The binder covered a patch on the catalytic subunit of molybdopterin synthase from Pseudomonadota where strands, loops and one side of a helix came together. The strands displayed aromatic side chains, including two tryptophans, the loops added a phenylalanine and prolines, and the helix offered a valine and charged residues.

The target had this sequence: MFWVKIQESPFDAEIPVLDQQIQINNCGAIVSFKGIVRGYDEQEPLSHLYLEHFPGVTEQEIERILQQAKEYWPIESAIVIHRVGRLNIGESIVLVMVAASHRKAAFEASQFIMDYLKTEAPFWKKEFFQNETSRWVKAKESDIEQKKRWQLPS

The starting design, a minibinder of 63 residues, had this sequence: SRRRYILRQVFLFLRDEAARTGKRPIGIKKLRIRELEDGRTVEVEIIFNDGETETLEIELEEQ

A model of the two together, with the target as the first chain:
Amino acid sequence: MFWVKIQESPFDAEIPVLDQQIQINNCGAIVSFKGIVRGYDEQEPLSHLYLEHFPGVTEQEIERILQQAKEYWPIESAIVIHRVGRLNIGESIVLVMVAASHRKAAFEASQFIMDYLKTEAPFWKKEFFQNETSRWVKAKESDIEQKKRWQLPS
Amino acid sequence: SRRRYILRQVFLFLRDEAARTGKRPIGIKKLRIRELEDGRTVEVEIIFNDGETETLEIELEEQ
């Protein structure tokens, strides 16, 4: 199964059911990645995040990323759930879950999906700090470098 | 694709505007895309849900 869901509500309660559903196809490996709101950015304490997406476009880009992963690795399933709206410290931001027969494909595809998601999927992130300042975040160079390692054919 | 490239440039423009001005992106209602006479540039009018508009020109890159 291959799908993406963008939602304001938390998804943590859905994870046990998704984990069982993804295992039905005699997979030998499942990789789950969960991004979580950290308590600080560049040593500045955060109070919360606010996320916006580009409706329709963000979903299509993530779907395209999942289809690319399916084409390059022998994976059986890949899903993405991503939150938008207000997110507090410690809350889950994103789930990437990949099932494959073997661990190499599951790990590599999950890393690929996350690297491309961080650079290709349009999200706007606003950081709010405990000192009552805020900023809209620009892309990070480290995320761009992580994506480049995948050297995919055109 | 040309459409995918244009949409990415719109996203990057709005992100940079938000970072520069502090204004939050308001949901996009509609894009109007017009190719200029040089055949290499498109004009994009961004119409937001609140009725405000932004316009940008995007030079299309050779693929």

All structures and changes in binding described here came from computation, not from measurement. Each design was made from, and compared with, the best one so far, called the reference. Initially this was the starting design.

The first design changed R to Q at position 4, and the model predicted impaired binding. In the reference, R4 in the binder's helix lay against target E61 and R64 and formed a salt bridge with E61. Glutamine is polar but uncharged, so losing that bridge probably cost more than was gained by relieving the repulsion from R64.

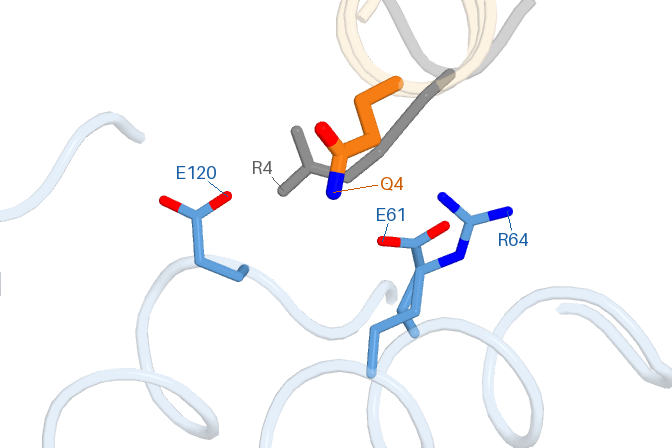
R to Q at position 4 is shown with target E61, R64 and E120, with the old side chain gray, the new one orange and target residues blue. Only one of the repeated predictions is pictured each time, with dashes for its possible hydrogen bonds; the discussion ignores those that don't recur across predictions.

The next design combined R to K at position 3, F to L at position 11 and A to V at position 19. The computed binding call was a large loss. Binder R3 and A19 had only grazed the target, whereas F11, midway along the helix, rested on target P122, F123 and W124. Removal of that ring was the likeliest cause, although the mutations were not separated and the new complex could not be modelled reliably.

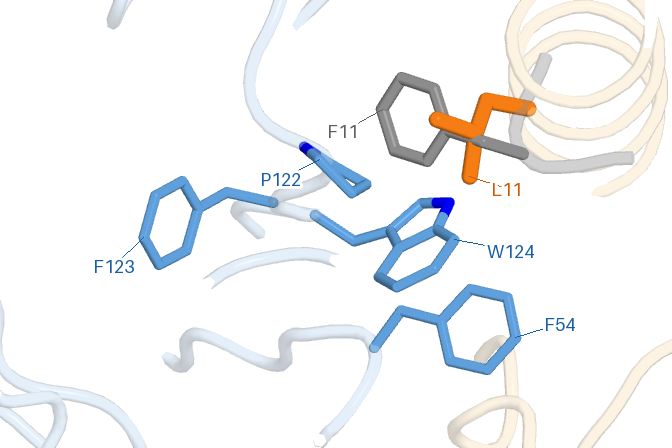
F to L at position 11 is shown with target F54, P122, F123 and W124.

R to Q at position 15 with I to L at position 28 amounted to a predicted setback. The binder's helical R15 had lain against target W124 and A139, and its loop residue I28 against target F54. Glutamine shortens the first side chain and leucine moves the branch point of the second. Either could have loosened the fit, but no dependable pose emerged to distinguish them.

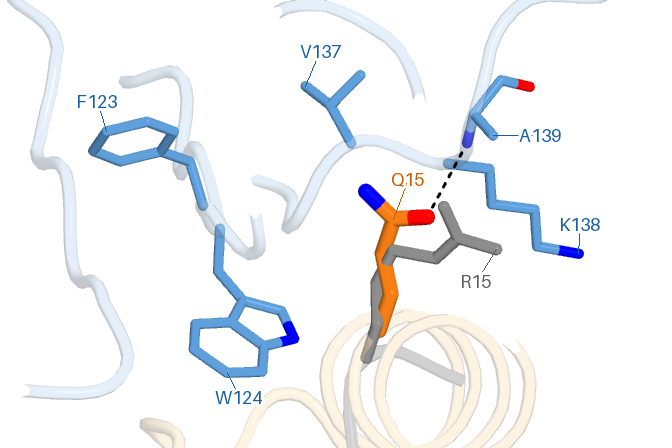
R to Q at position 15 is shown with target F123, W124, V137, K138 and A139.

In the binder's helix, V to M at position 10 was expected to weaken binding. Valine had met target F54 with a compact, branched side chain. Methionine is also hydrophobic, but it is longer and more flexible and may have fitted that space poorly. Its own contacts remained uncertain.

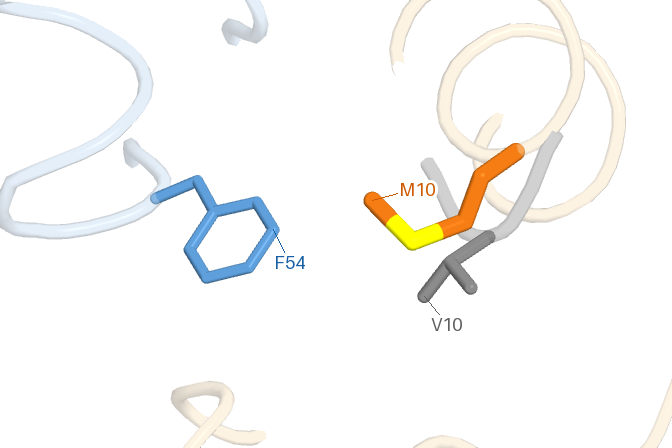
V to M at position 10 is shown beside target F54.

For L to Y at position 14, the model returned greatly impaired binding. Binder L14 had sat against target W124, and the mutant could not be placed on the target with confidence. Aromatic rings often pack well together, but only where there is room, and the rigid ring and hydroxyl of tyrosine probably exceeded the space available.

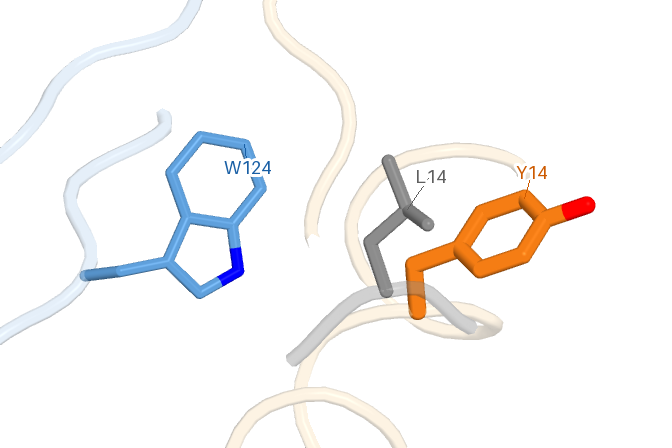
L to Y at position 14 is shown beside target W124.

The computed call for L to I at position 31 was a gain. From the binder's first strand, leucine had scarcely reached target F54, whereas isoleucine packed against it. The two side chains are isomers, so the benefit presumably came from shape, with branching nearer the backbone presenting a better surface to the ring. This design became the reference.

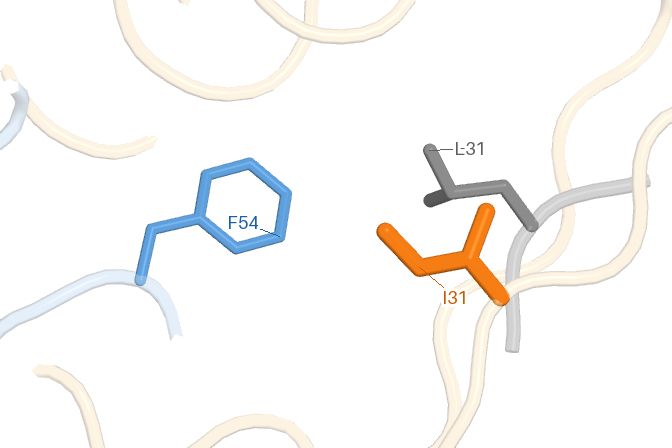
L to I at position 31 is shown beside target F54.

Taken together, F to L at position 11, L to F at position 14 and R to K at position 24 were a predicted setback. Binder L11 kept target F54 and P122 and reached V57, but gave up F123 and W124, and binder F14 only brushed W124. In the binder's loop, K24 lost arginine's hydrogen bond to target Y50 while gaining a salt bridge to E52 and contact with W124. The binder shifted, drawing its V10 off target F54 and its P25 off both tryptophans. New contacts, including a salt bridge from binder R8 to target E61, apparently did not repay the lost packing.

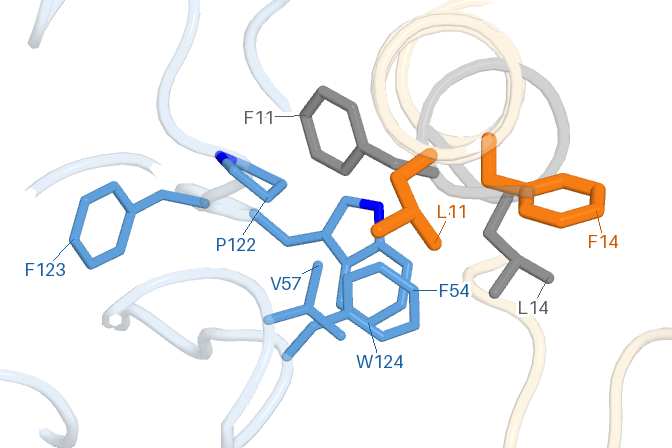
F to L at position 11 and L to F at position 14 are shown with target F54, V57, P122, F123 and W124.

Two helix mutations, L to W at position 14 and A to R at position 18, were together predicted to weaken binding. Binder L14 and A18 had covered target W124 and W136, respectively. The mutant settled in a different pose, with its W14 on target F54 and P55 and its R18 lacking a steady partner. The larger side chains may have kept the helix from lying close to the target's tryptophans.

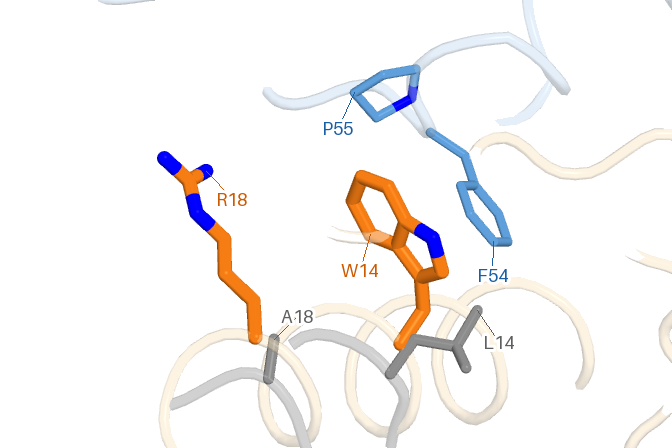
L to W at position 14 and A to R at position 18 are shown with target F54 and P55, the old binder laid onto the new pose.

The model's output for R to E at position 8 was impaired binding. R8 in the binder's helix had formed a salt bridge with target E120, and reversing its charge would turn that attraction into repulsion. Consistent with this, the binder adopted another pose, in which E8 merely skimmed target W124.

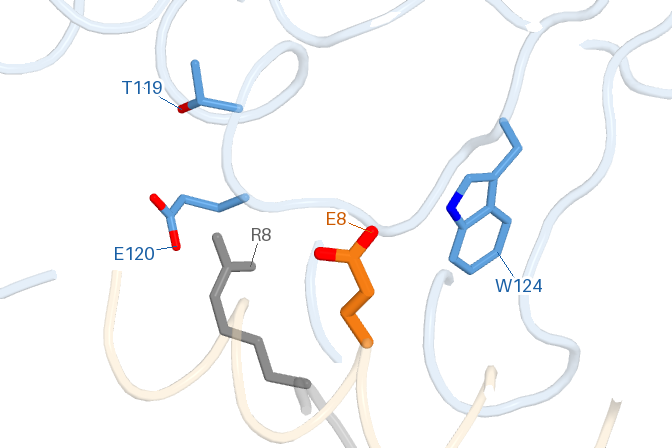
R to E at position 8 is shown with target T119, E120 and W124.

For A to I at position 18 with R to K at position 24, the predicted result was a loss. Binder I18 added target W124 to alanine's contact with W136, but K24 lost the hydrogen bond to target Y50 and most of its hold on W136. Elsewhere the binder gained contacts with target Y50, P55 and Q60, while some packing on F54, E61 and F123 disappeared. This mixed exchange did not single out a cause.

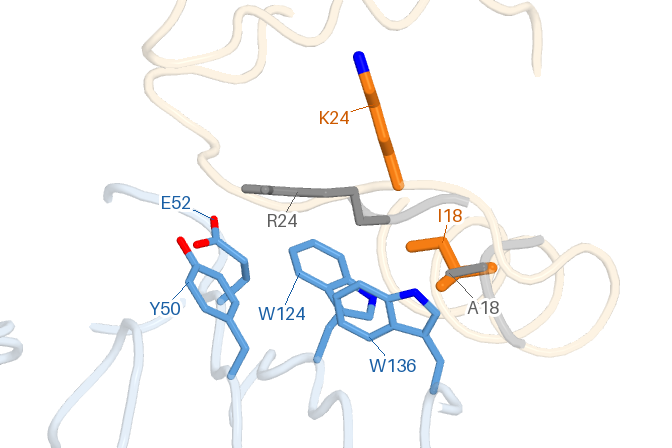
A to I at position 18 and R to K at position 24 are shown with target Y50, E52, W124 and W136.

Another design joined F to M at position 11, K to R at position 23 and P to V at position 25. In sum, it was a large computed setback, with no trustworthy pose. Binder F11 had touched target F54, P122, F123 and W124, while P25 lay on both tryptophans. Binder K23 had bonded to target W136 through its backbone, which arginine could in principle also do. Suspicion therefore fell on the loss of the aromatic ring or of proline's rigidity.

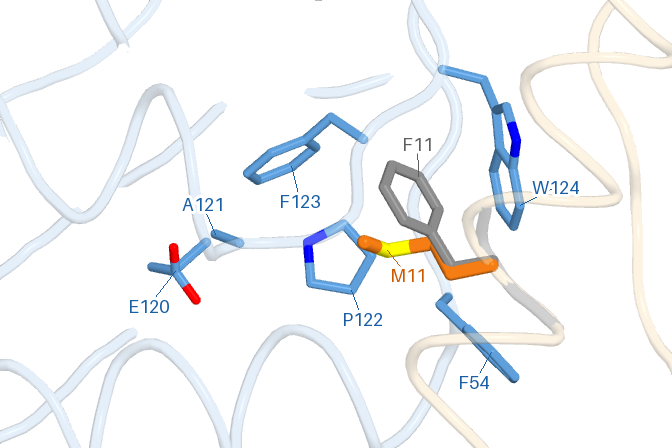
F to M at position 11 is shown with target F54, P122, F123 and W124, the variant laid onto the earlier design's pose.

Along the helix, L to E at position 7 and F to H at position 11 were together expected to strengthen binding. Binder E7 lay against target V57, as leucine had. H11 stayed on target P122 and W124 and, although it no longer packed on F54 or F123, made a hydrogen bond to the backbone of F123 and a backbone hydrogen bond with W124. Binder I28 also took over from P25 on W124. Histidine offers a flat ring with polar nitrogens, which plausibly suited this strand, though its effect was not isolated. Both mutations entered the reference.

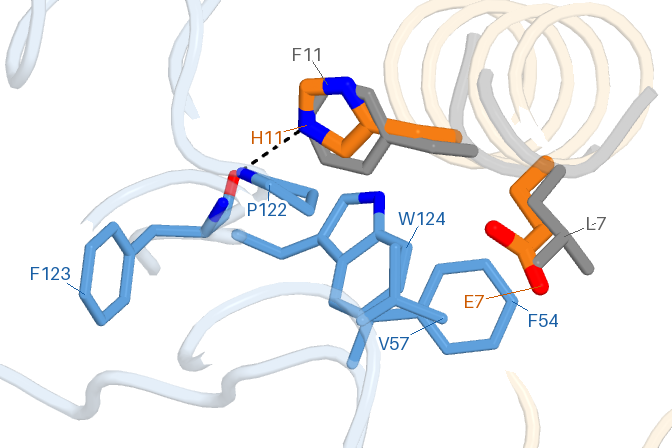
L to E at position 7 and F to H at position 11 are shown with target F54, V57, P122, F123 and W124.

Modelling A to Q at position 19 gave severely impaired binding. The small alanine on the binder's helix had fitted against target K138. With glutamine the binder lay differently, and the new side chain made only glancing contacts with target T119, E120, I144 and K147. The original pose probably had little room for a longer, polar residue.

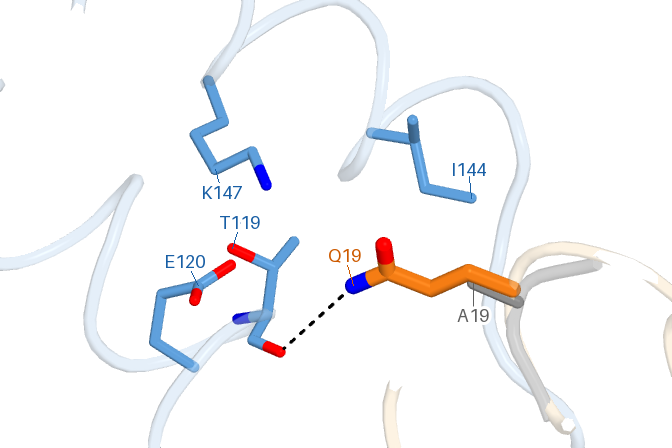
A to Q at position 19 is shown with target T119, E120, I144 and K147, the old binder laid onto the new pose.

The computed call for R to D at position 4, E to K at position 7 and V to A at position 10 was a large loss. No reliable complex was obtained, but the old contacts suggested reasons. Aspartate would face target E61 with a like charge where arginine had made a salt bridge, and alanine would cover less of target F54. Lysine reversed the charge next to target V57, with unknown effect.

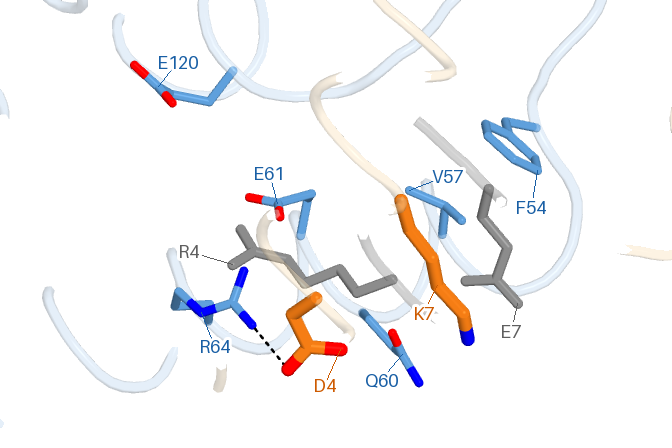
R to D at position 4 and E to K at position 7 are shown with target F54, V57, Q60, E61, R64 and E120.

E to Y at position 7, P to L at position 25 and I to E at position 26 added up to a large predicted improvement. Binder Y7 reached target F54 as well as V57. In the loop, P25 had lacked a steady contact and I26 had hardly met target E52. Now L25 covered target W124 and W136, while E26 lay against Y50 and W136 and formed a salt bridge with K126.

Neighbouring residues adjusted too. Binder G27 gained a backbone hydrogen bond to target Y50, and I28 moved from target F54 to E52 and P55. Binder R8 lost its salt bridge to target E120 and R4 its packing on E61, but the broader coverage of aromatic residues seemingly outweighed these losses. All three mutations were carried forward.

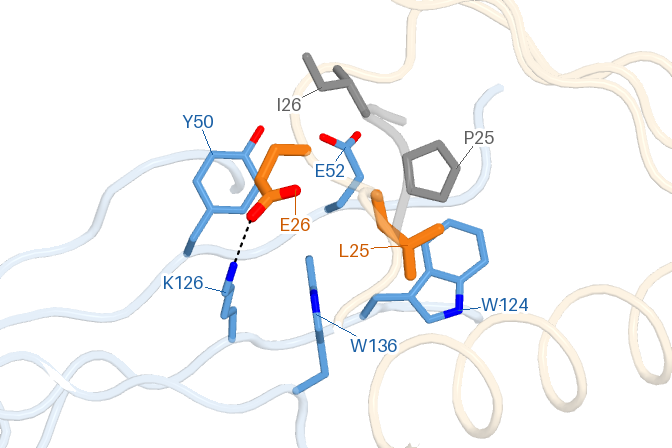
P to L at position 25 and I to E at position 26 are shown with target Y50, E52, W124, K126 and W136.

In the helix of this reference, H to L at position 11 with A to N at position 19 was predicted to weaken binding greatly, and the placement of the binder became uncertain. Leucine has neither a flat ring to lay on target P122 and W124 nor a side-chain nitrogen to bond with the backbone of F123. Asparagine added polar bulk where alanine had fitted against target W136 and K138. Either mutation could have been responsible.

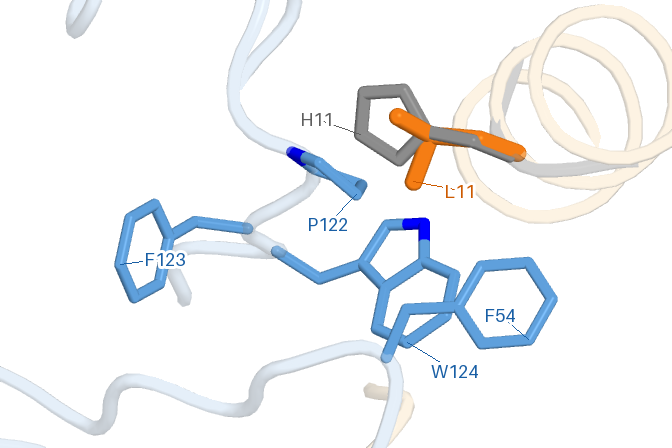
H to L at position 11 is shown with target F54, P122, F123 and W124, the variant laid onto the earlier design's pose.

For R to E at position 15, the model indicated much poorer binding. Binder R15 had lain on target W124, whereas E15 found no lasting contact and the pose changed. Arginine's long, positively charged side chain suits the electron-rich face of tryptophan, and the shorter, negative glutamate probably could not replace it.

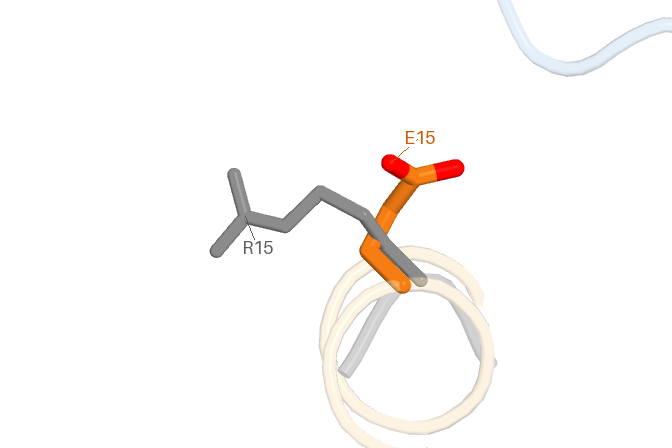
R to E at position 15 is shown with the old binder laid onto the new pose.

The best design overall thus carried Y7, H11, L25, E26 and I31. It was predicted to bind far better than the starting design, and its interface was modelled with confidence.

Its sequence was: SRRRYIYRQVHLFLRDEAARTGKRLEGIKKIRIRELEDGRTVEVEIIFNDGETETLEIELEEQ

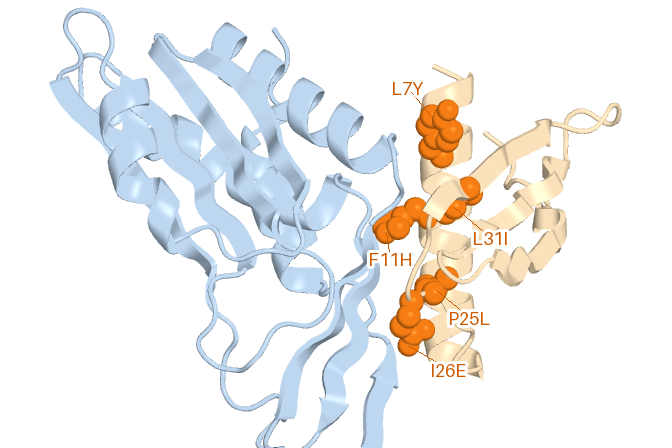
The whole final complex is shown with the target pale blue, the binder pale orange and the side chains that differ from the start as orange spheres.

The predictions favored a binder that covered target F54, W124 and W136 closely and added polar bonds around them. On the binder's helix, this meant tyrosine at position 7 spanning target F54 and V57, a ring able to hydrogen bond at 11, modest aliphatic side chains at 10 and 14, and alanine at 18 and 19. Arginine was preferred at 4, opposite target E61, and at 15, over target W124. It was also preferred to glutamate at 8, although that salt bridge did not persist. Beyond the helix, the favored binder had leucine at 25 across the tryptophans, glutamate at 26 near target K126, isoleucine at 28 and 31, and backbone hydrogen bonds from 23 and 27.

The predictions disfavored extra bulk at binder positions 10, 14 and 19 and loss of positive charge at 4, 8 and 15, each on the evidence of a single mutation. Leucine or methionine at 11, larger residues at 18 and lysine at 24 also appeared only in poorer designs, but always alongside other mutations, so the case for avoiding them was less direct.